# Substitutions in a minibinder against a YozE SAM-like protein

The target was a YozE SAM-like domain-containing protein from Alphaproteobacteria, possibly one domain of a longer chain.

Target sequence: METNDQDEPFGEWLLKQTGRDGWIGTLAKQAKGDPRFRKSLTADDLRKRLHDAGAEGDSFEALDDAETEWKAASIEQ

Starting minibinder, 78 residues: PSLAEAVEIGLDDPDAFHRWAKRVMRRARRAGTLSPEELRRLRDDLKTIFIELSAIQRARRRLRRRLARRGGLPPAAQ

In silico complex, binder last:
């Protein structure tokens, strides 16, 4: 399970982002409505699911942006 | 490495910058020489740089993929 330094799995972090504008918020809302989504999913797991589903490039860009934000959150104060 | 060196490395490997940034924050806290506001600013600056390096890497990948598929201009423009 990939986590940031705060021991927060990527999937768990993503589900908290539903209130955001833009592609990350859209991705988060989609994940929240998906019964197959697990809090333990890594960014790579979700990337594979998007590939297997034939997702558009915009979806992959949104996932890459989300992963960056998730990692950035691990830089402690 | 210095910030400038870490950024140069981060242009090709944003994850290396990320790891370095976490080490910088850990060391700064342990040293106890920065105020809470100085630590927060340092953290925010490092986060901003990491996000920008990641965006640059993604933009480079998109451009490389476009060039590899086409090799240049569309035929109608040639």
């Amino acid at each position: 399970m990939e986590t940031n330094d705060q021991d927060e799995p990527f999937g768990e972090w993503l589900l908290k982002q539903t209130g955001r504008d833009g592609w990350i918020g859209t991705l988060a809302k989609q994940a929240k409505g998906d019964p197959r989504f697990r809090k333990s999913l890594t960014a790579d797991d979700l990337r594979k699911r998007l590939h297997d589903a034939g997702a558009e490039g915009d979806s992959f860009e949104a996932l890459d942006d989300a992963e960056t934000e998730w990692k950035a959150a691990s830089i402690e104060q | 490495p210095s910030l400038a060196e870490a950024v140069e490395i981060g242009l090709d490997d944003p994850d290396a910058f990320h790891r370095w940034a976490k080490r910088v924050m850990r060391r700064a806290r342990r040293a106890g020489t920065l105020s809470p506001e100085e630590l927060r600013r340092l953290r925010d600056d490092l986060k901003t740089i990491f996000i920008e390096l990641s965006a640059i890497q993604r933009a480079r990948r998109r451009l490389r993929r476009r060039l590899a598929r086409r090799g240049g201009l569309p035929p109608a423009a040639q």

All structures and binding outcomes here are predictions, with no experimental measurements behind them.

Two binder helices met the target's last helix and its tail. On helix 2, D15 paired with target K71, while H18, A21 and K22 gathered around target I75, and R29 reached target E76 and Q77. Helix 3 ran from R43 and K47 beside target I75, through F50, I51 and S54 on target T68, to R58 and R62, which formed salt bridges with target D65 and E61. Each mutant was made from the best design so far, called the template.

## 1. K47→Q/A55→R/Q57→N

On helix 3, K47 lay against target A72 and I75, while A55 and Q57 had no lasting contacts. The mutant was expected to be a stronger binder and became the template. Q47 kept the packing and hydrogen-bonded to the backbone of target A72, R55 grazed target D65, and N57 stayed free. The new bond may have helped, but the three effects could not be separated.

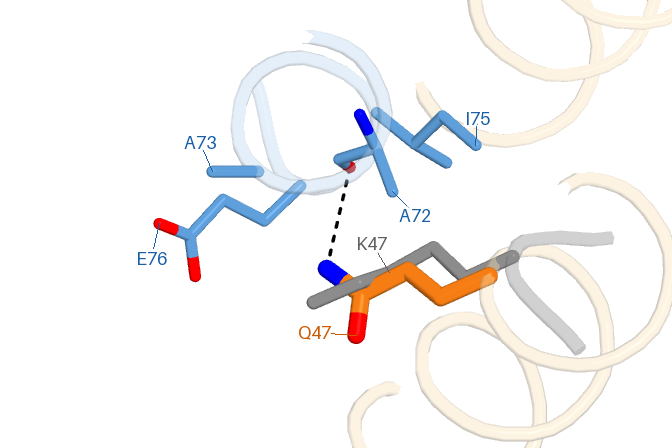
K47→Q, with the old side chain gray, the new one orange, and target A72, A73, I75 and E76 blue. Here and below, any dashes link polar atoms that lie close in one sampled model; only those that persist from model to model count as bonds in the text.

## 2. H18→Y

H18, on helix 2, rested on target K71 and I75 and hydrogen-bonded to the target's K71 backbone and S74. Tyrosine gave a predicted loss. It kept all but the backbone bond, and its larger ring may have fitted less comfortably.

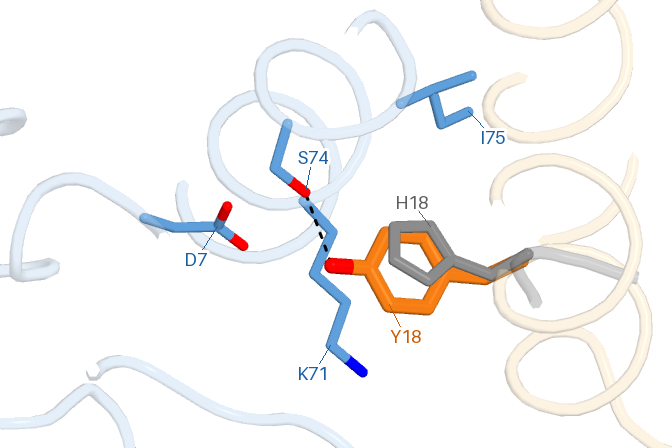
H18→Y beside target D7, K71, S74 and I75.

## 3. A21→Y

The methyl group of A21, on helix 2, touched target I75. This mutant was expected to be a much weaker binder. It could not be placed reliably on the target, suggesting too little room for an aromatic ring.

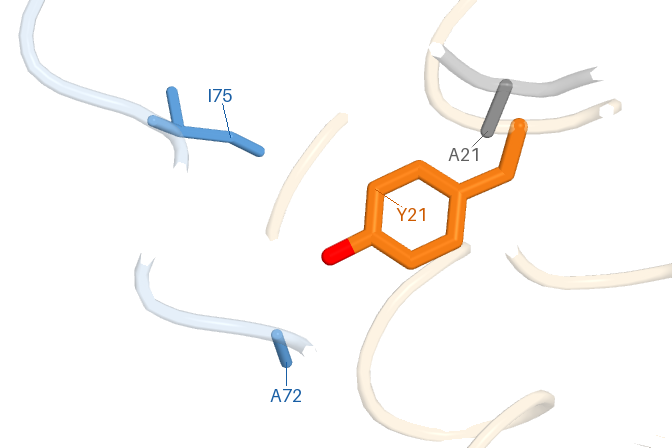
A21→Y with target A72 and I75.

## 4. Q47→R

Q47 contacted target A72 and I75 and bonded to the former's backbone. Arginine brought a large predicted gain and was carried forward. It lay along target A72, A73 and I75, hydrogen-bonding to the backbone of each. Carbonyls are left exposed where a helix ends, and arginine's positive, branched tip probably suited this cluster of acceptors.

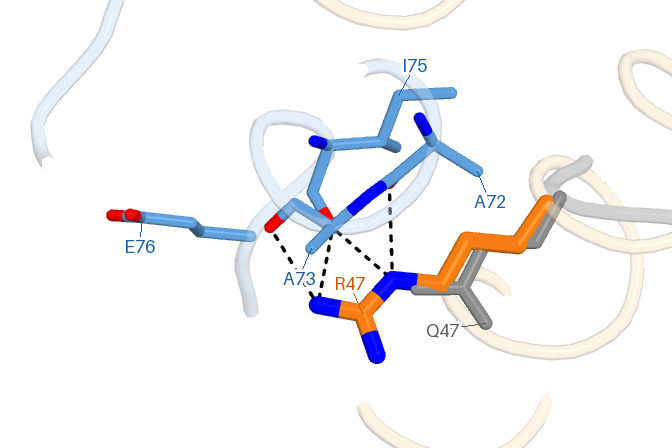
Q47→R near target A72, A73, I75 and E76.

## 5. R43→Y

R43, on helix 3, stretched across target I75, E76 and Q77. A predicted loss followed. Y43 missed target Q77, as did binder M25, P36 and L39. The stiff, neutral ring may have shifted the tail, outweighing new contacts elsewhere with target I75 and E69.

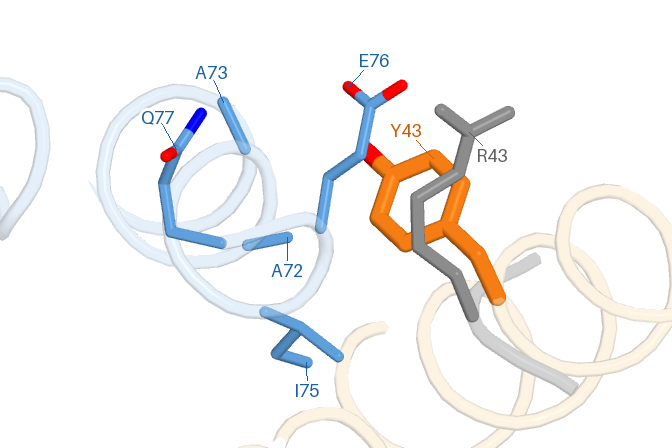
R43→Y alongside target I75, E76 and Q77.

## 6. R40→A

R40, on helix 3, only brushed target Q77. Predicted binding was essentially unchanged, and the template stayed. Alanine made the same faint contact and binder R43 gained a hydrogen bond to target Q77, so the long side chain at 40 seemed dispensable.

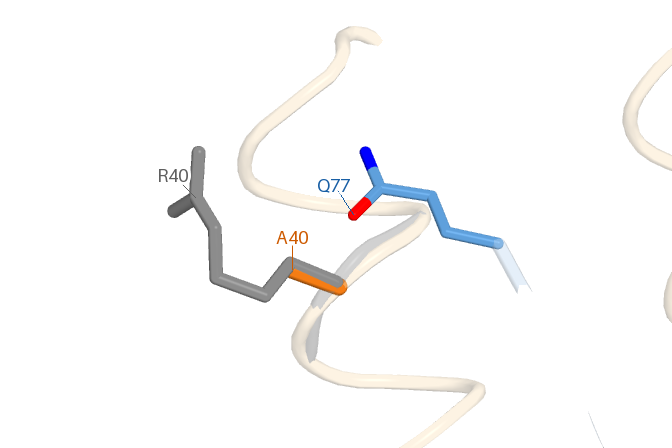
R40→A near target Q77.

## 7. H18→D

H18 still met target K71, S74 and I75. With aspartate, the design was expected to be a far weaker binder. No dependable arrangement of the complex emerged. A short, charged group probably covered the target's I75 and K71 stem poorly and was costly to remove from water.

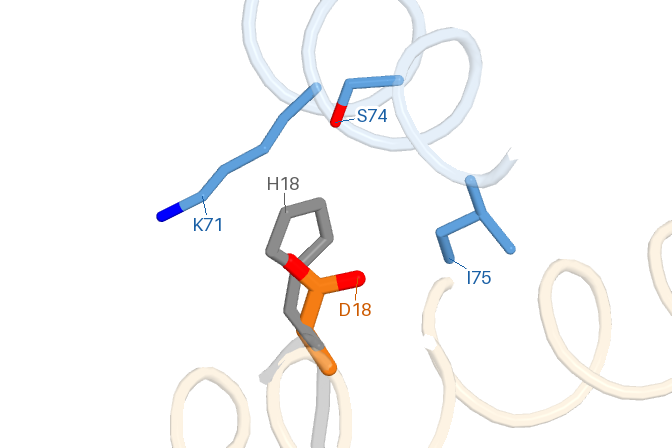
H18→D laid onto the template's pose, with target K71, S74 and I75.

## 8. L39→E

L39, early in helix 3, leaned on target Q77. The predicted loss was large. E39 found no lasting partner, and binder P36 and R43 also let go of target Q77. The negative charge may have repelled the target's acidic tail.

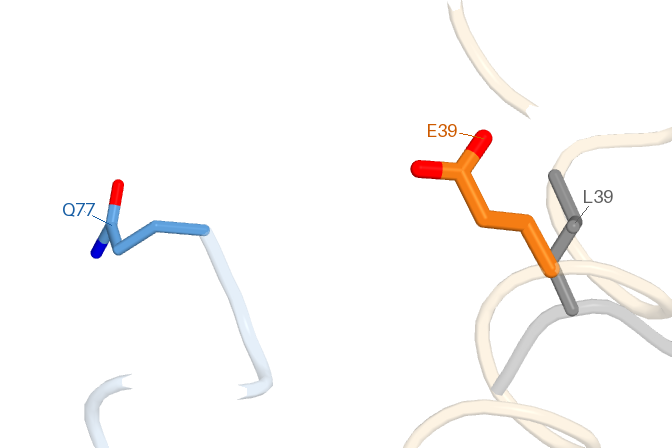
L39→E with target Q77.

## 9. F50→Q

F50, on helix 3, covered target T68, K71 and A72. Glutamine was expected to make a much weaker binder. The complex was too uncertain for its contacts to be read, but a flexible amide probably could not replace the ring's broad nonpolar face.

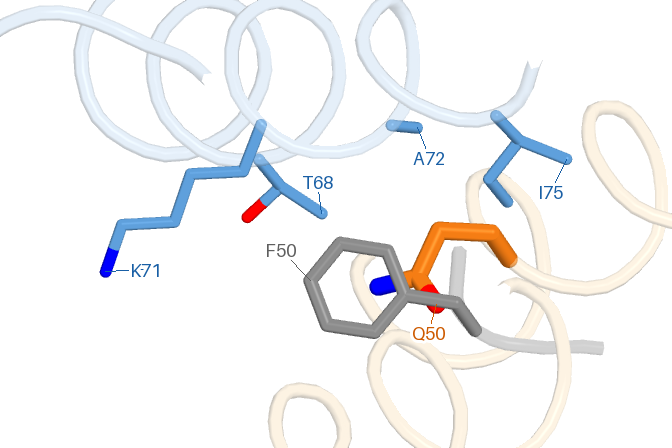
F50→Q among target T68, K71, A72 and I75.

## 10. F50→W

The same ring, over target T68, K71 and A72, was exchanged for a larger one. This too was a large predicted loss, leaving no reliable placement. Aromatic character alone seemed insufficient, and the site probably favored phenylalanine's size and shape.

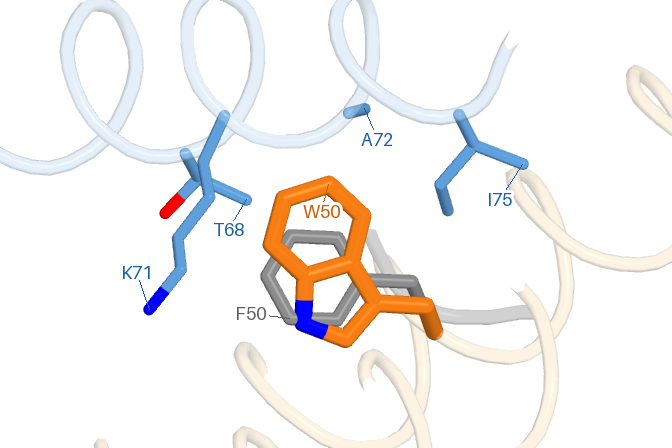
F50→W overlaid on the template's pose, with target T68, K71, A72 and I75.

## 11. R29→L

From helix 2, R29 bonded to the backbone of target E76 and Q77 and rested against the latter. The mutant was expected to bind about equally well and was not kept. L29 still touched target Q77, though the bonds and binder R43's contact there vanished. Such bonds to a loose chain end may have been worth little.

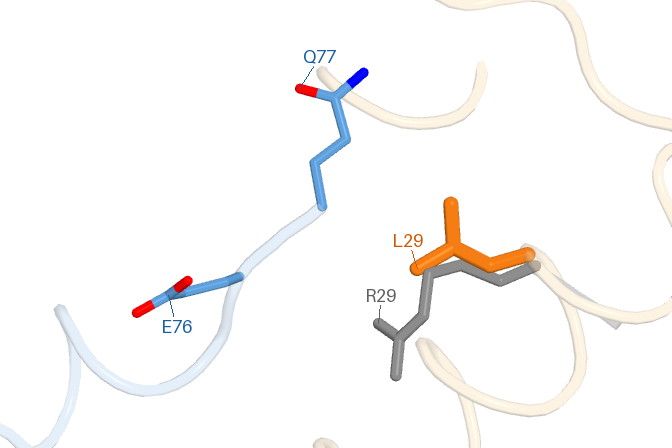
R29→L beside target E76 and Q77.

## 12. H18→L/R30→E/R47→K

H18 engaged target K71, S74 and I75, R30 on helix 2 had no regular partner, and R47 bonded to the backbone of target A72, A73 and I75. Together the substitutions gave a predicted loss. L18 kept its packing without hydrogen bonds, E30 stayed free, and K47 traded the backbone bonds for a salt bridge to target E76. Mutant 4 made the missing R47 a plausible cause, though it was not isolated here.

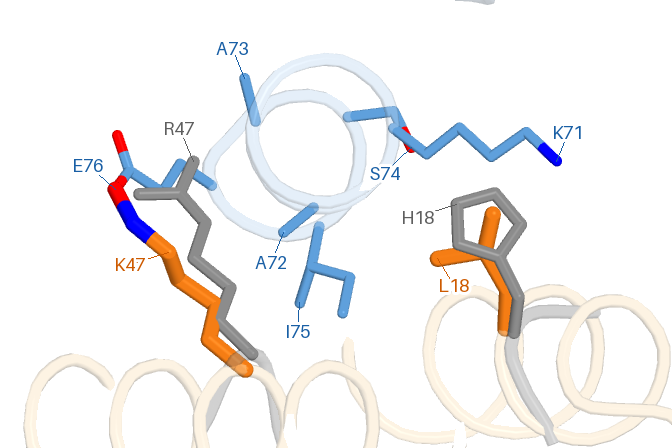
R47→K and H18→L along target K71 through E76.

## 13. K22→N

K22, on helix 2, bonded to the backbone of target D5 and touched target I75. The mutant was expected to be a weaker binder. N22 merely skimmed target S74, I75 and E76, probably lacking the reach or charge this position favored.

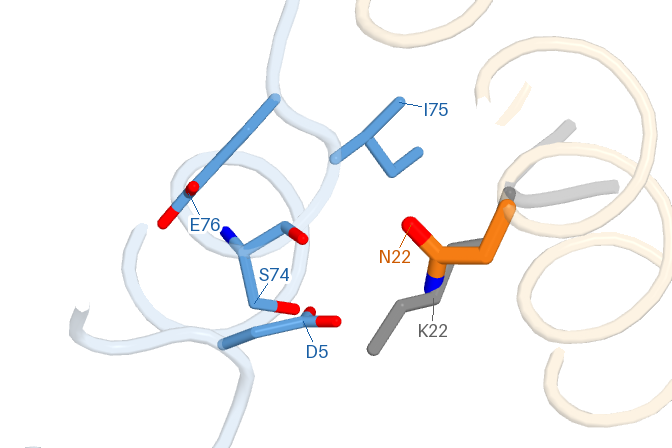
K22→N with target D5, S74, I75 and E76.

## 14. K22→R

The lysine spanning target D5 and I75 next became arginine. Predicted binding held level, and the template kept K22. R22 touched both residues, formed a salt bridge with target D5 and bonded to the backbone of target S74. Either long, positive side chain appeared adequate.

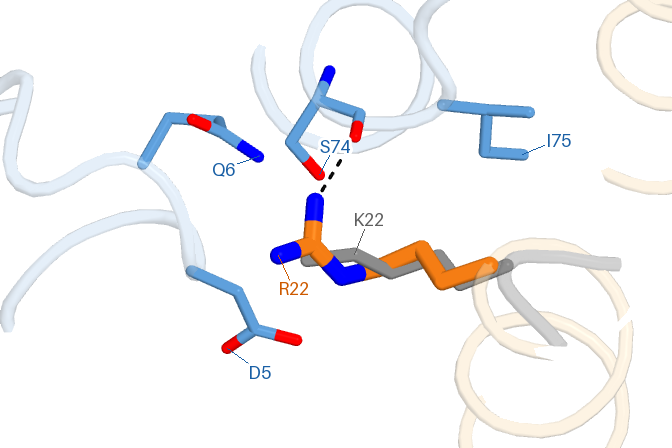
K22→R near target D5, Q6, S74 and I75.

## 15. R40→L

R40 had only its glancing contact with target Q77. Leucine made no clear predicted difference and was not retained. It settled against target Q77 and binder R43 gained a bond there, but binder P36 and L39 lost their contacts, possibly an even trade.

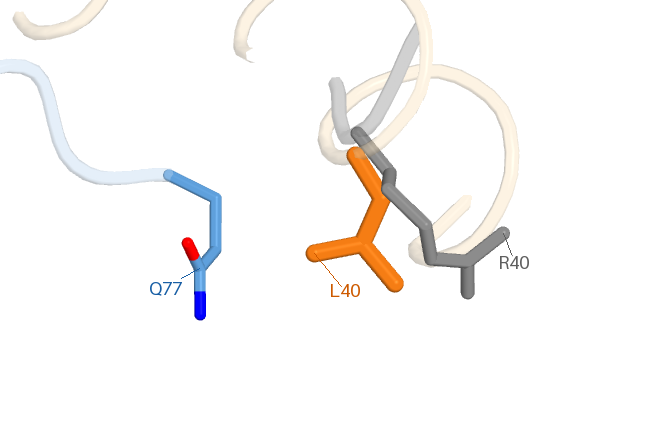
R40→L beside target Q77.

## 16. R55→V

In this template, R55 on helix 3 formed a salt bridge with target D65. The mutant was expected to be a comparable binder, and R55 stayed. Valine made no lasting contact, suggesting that the bridge had added little, as is common for exposed charge pairs.

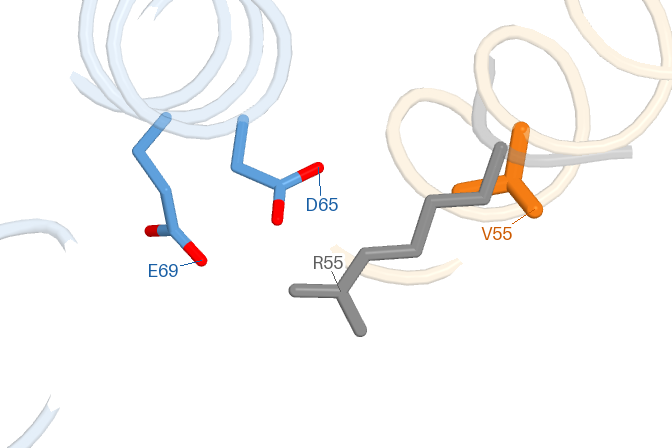
R55→V with target D65 and E69.

## 17. H18→L

H18, touching target K71 and I75 and bonded to target K71 and S74, became leucine with no accompanying substitution. The result was a predicted gain, and L18 was kept. It retained the packing without either hydrogen bond. Binder K22 moved from target I75 to target S74, and binder L46 met target I75. A moderately sized nonpolar side chain probably suited this patch, implying that mutant 12's loss arose from one or both of its other substitutions.

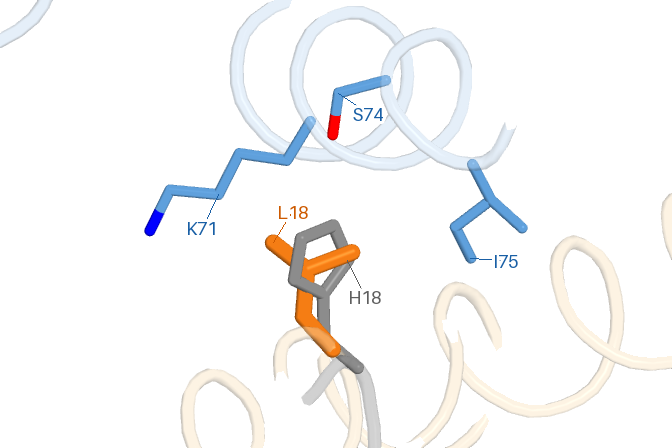
H18→L beside target K71, S74 and I75.

## The final design and what the target wants

Mutant 17 was the best design and was expected to be a much stronger binder than the start. Its net substitutions were H18→L/K47→R/A55→R/Q57→N.

Final sequence: PSLAEAVEIGLDDPDAFLRWAKRVMRRARRAGTLSPEELRRLRDDLRTIFIELSRINRARRRLRRRLARRGGLPPAAQ

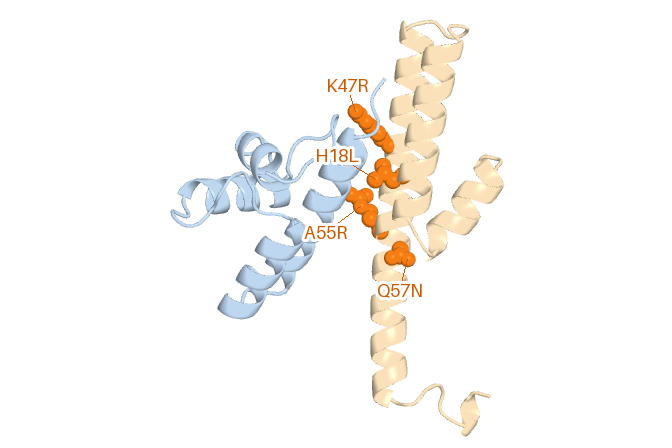
The final complex, with the target pale blue, the binder pale orange, and side chains that differ from the start as orange spheres.

The predictions favored a close nonpolar fit over target T68, K71, A72 and I75, using binder F50, a small A21 and a medium-sized L18. They also favored arginine at binder 47 to bond with the backbone where the target helix ends, a long positive side chain at binder 22, and binder L39 and R43 along the tail. Binder D15 and R58 supplied salt bridges but were never varied, while binder positions 29, 40 and 55 tolerated the substitutions tried.

The binder changes predicted to cost affinity were tyrosine at 18, 21 or 43, an acid at 18 or 39, a short amide at 22, and a polar or larger replacement for F50. Overall, the modelled site seemed to reward fit and well-placed hydrogen bonds more than added contacts as such.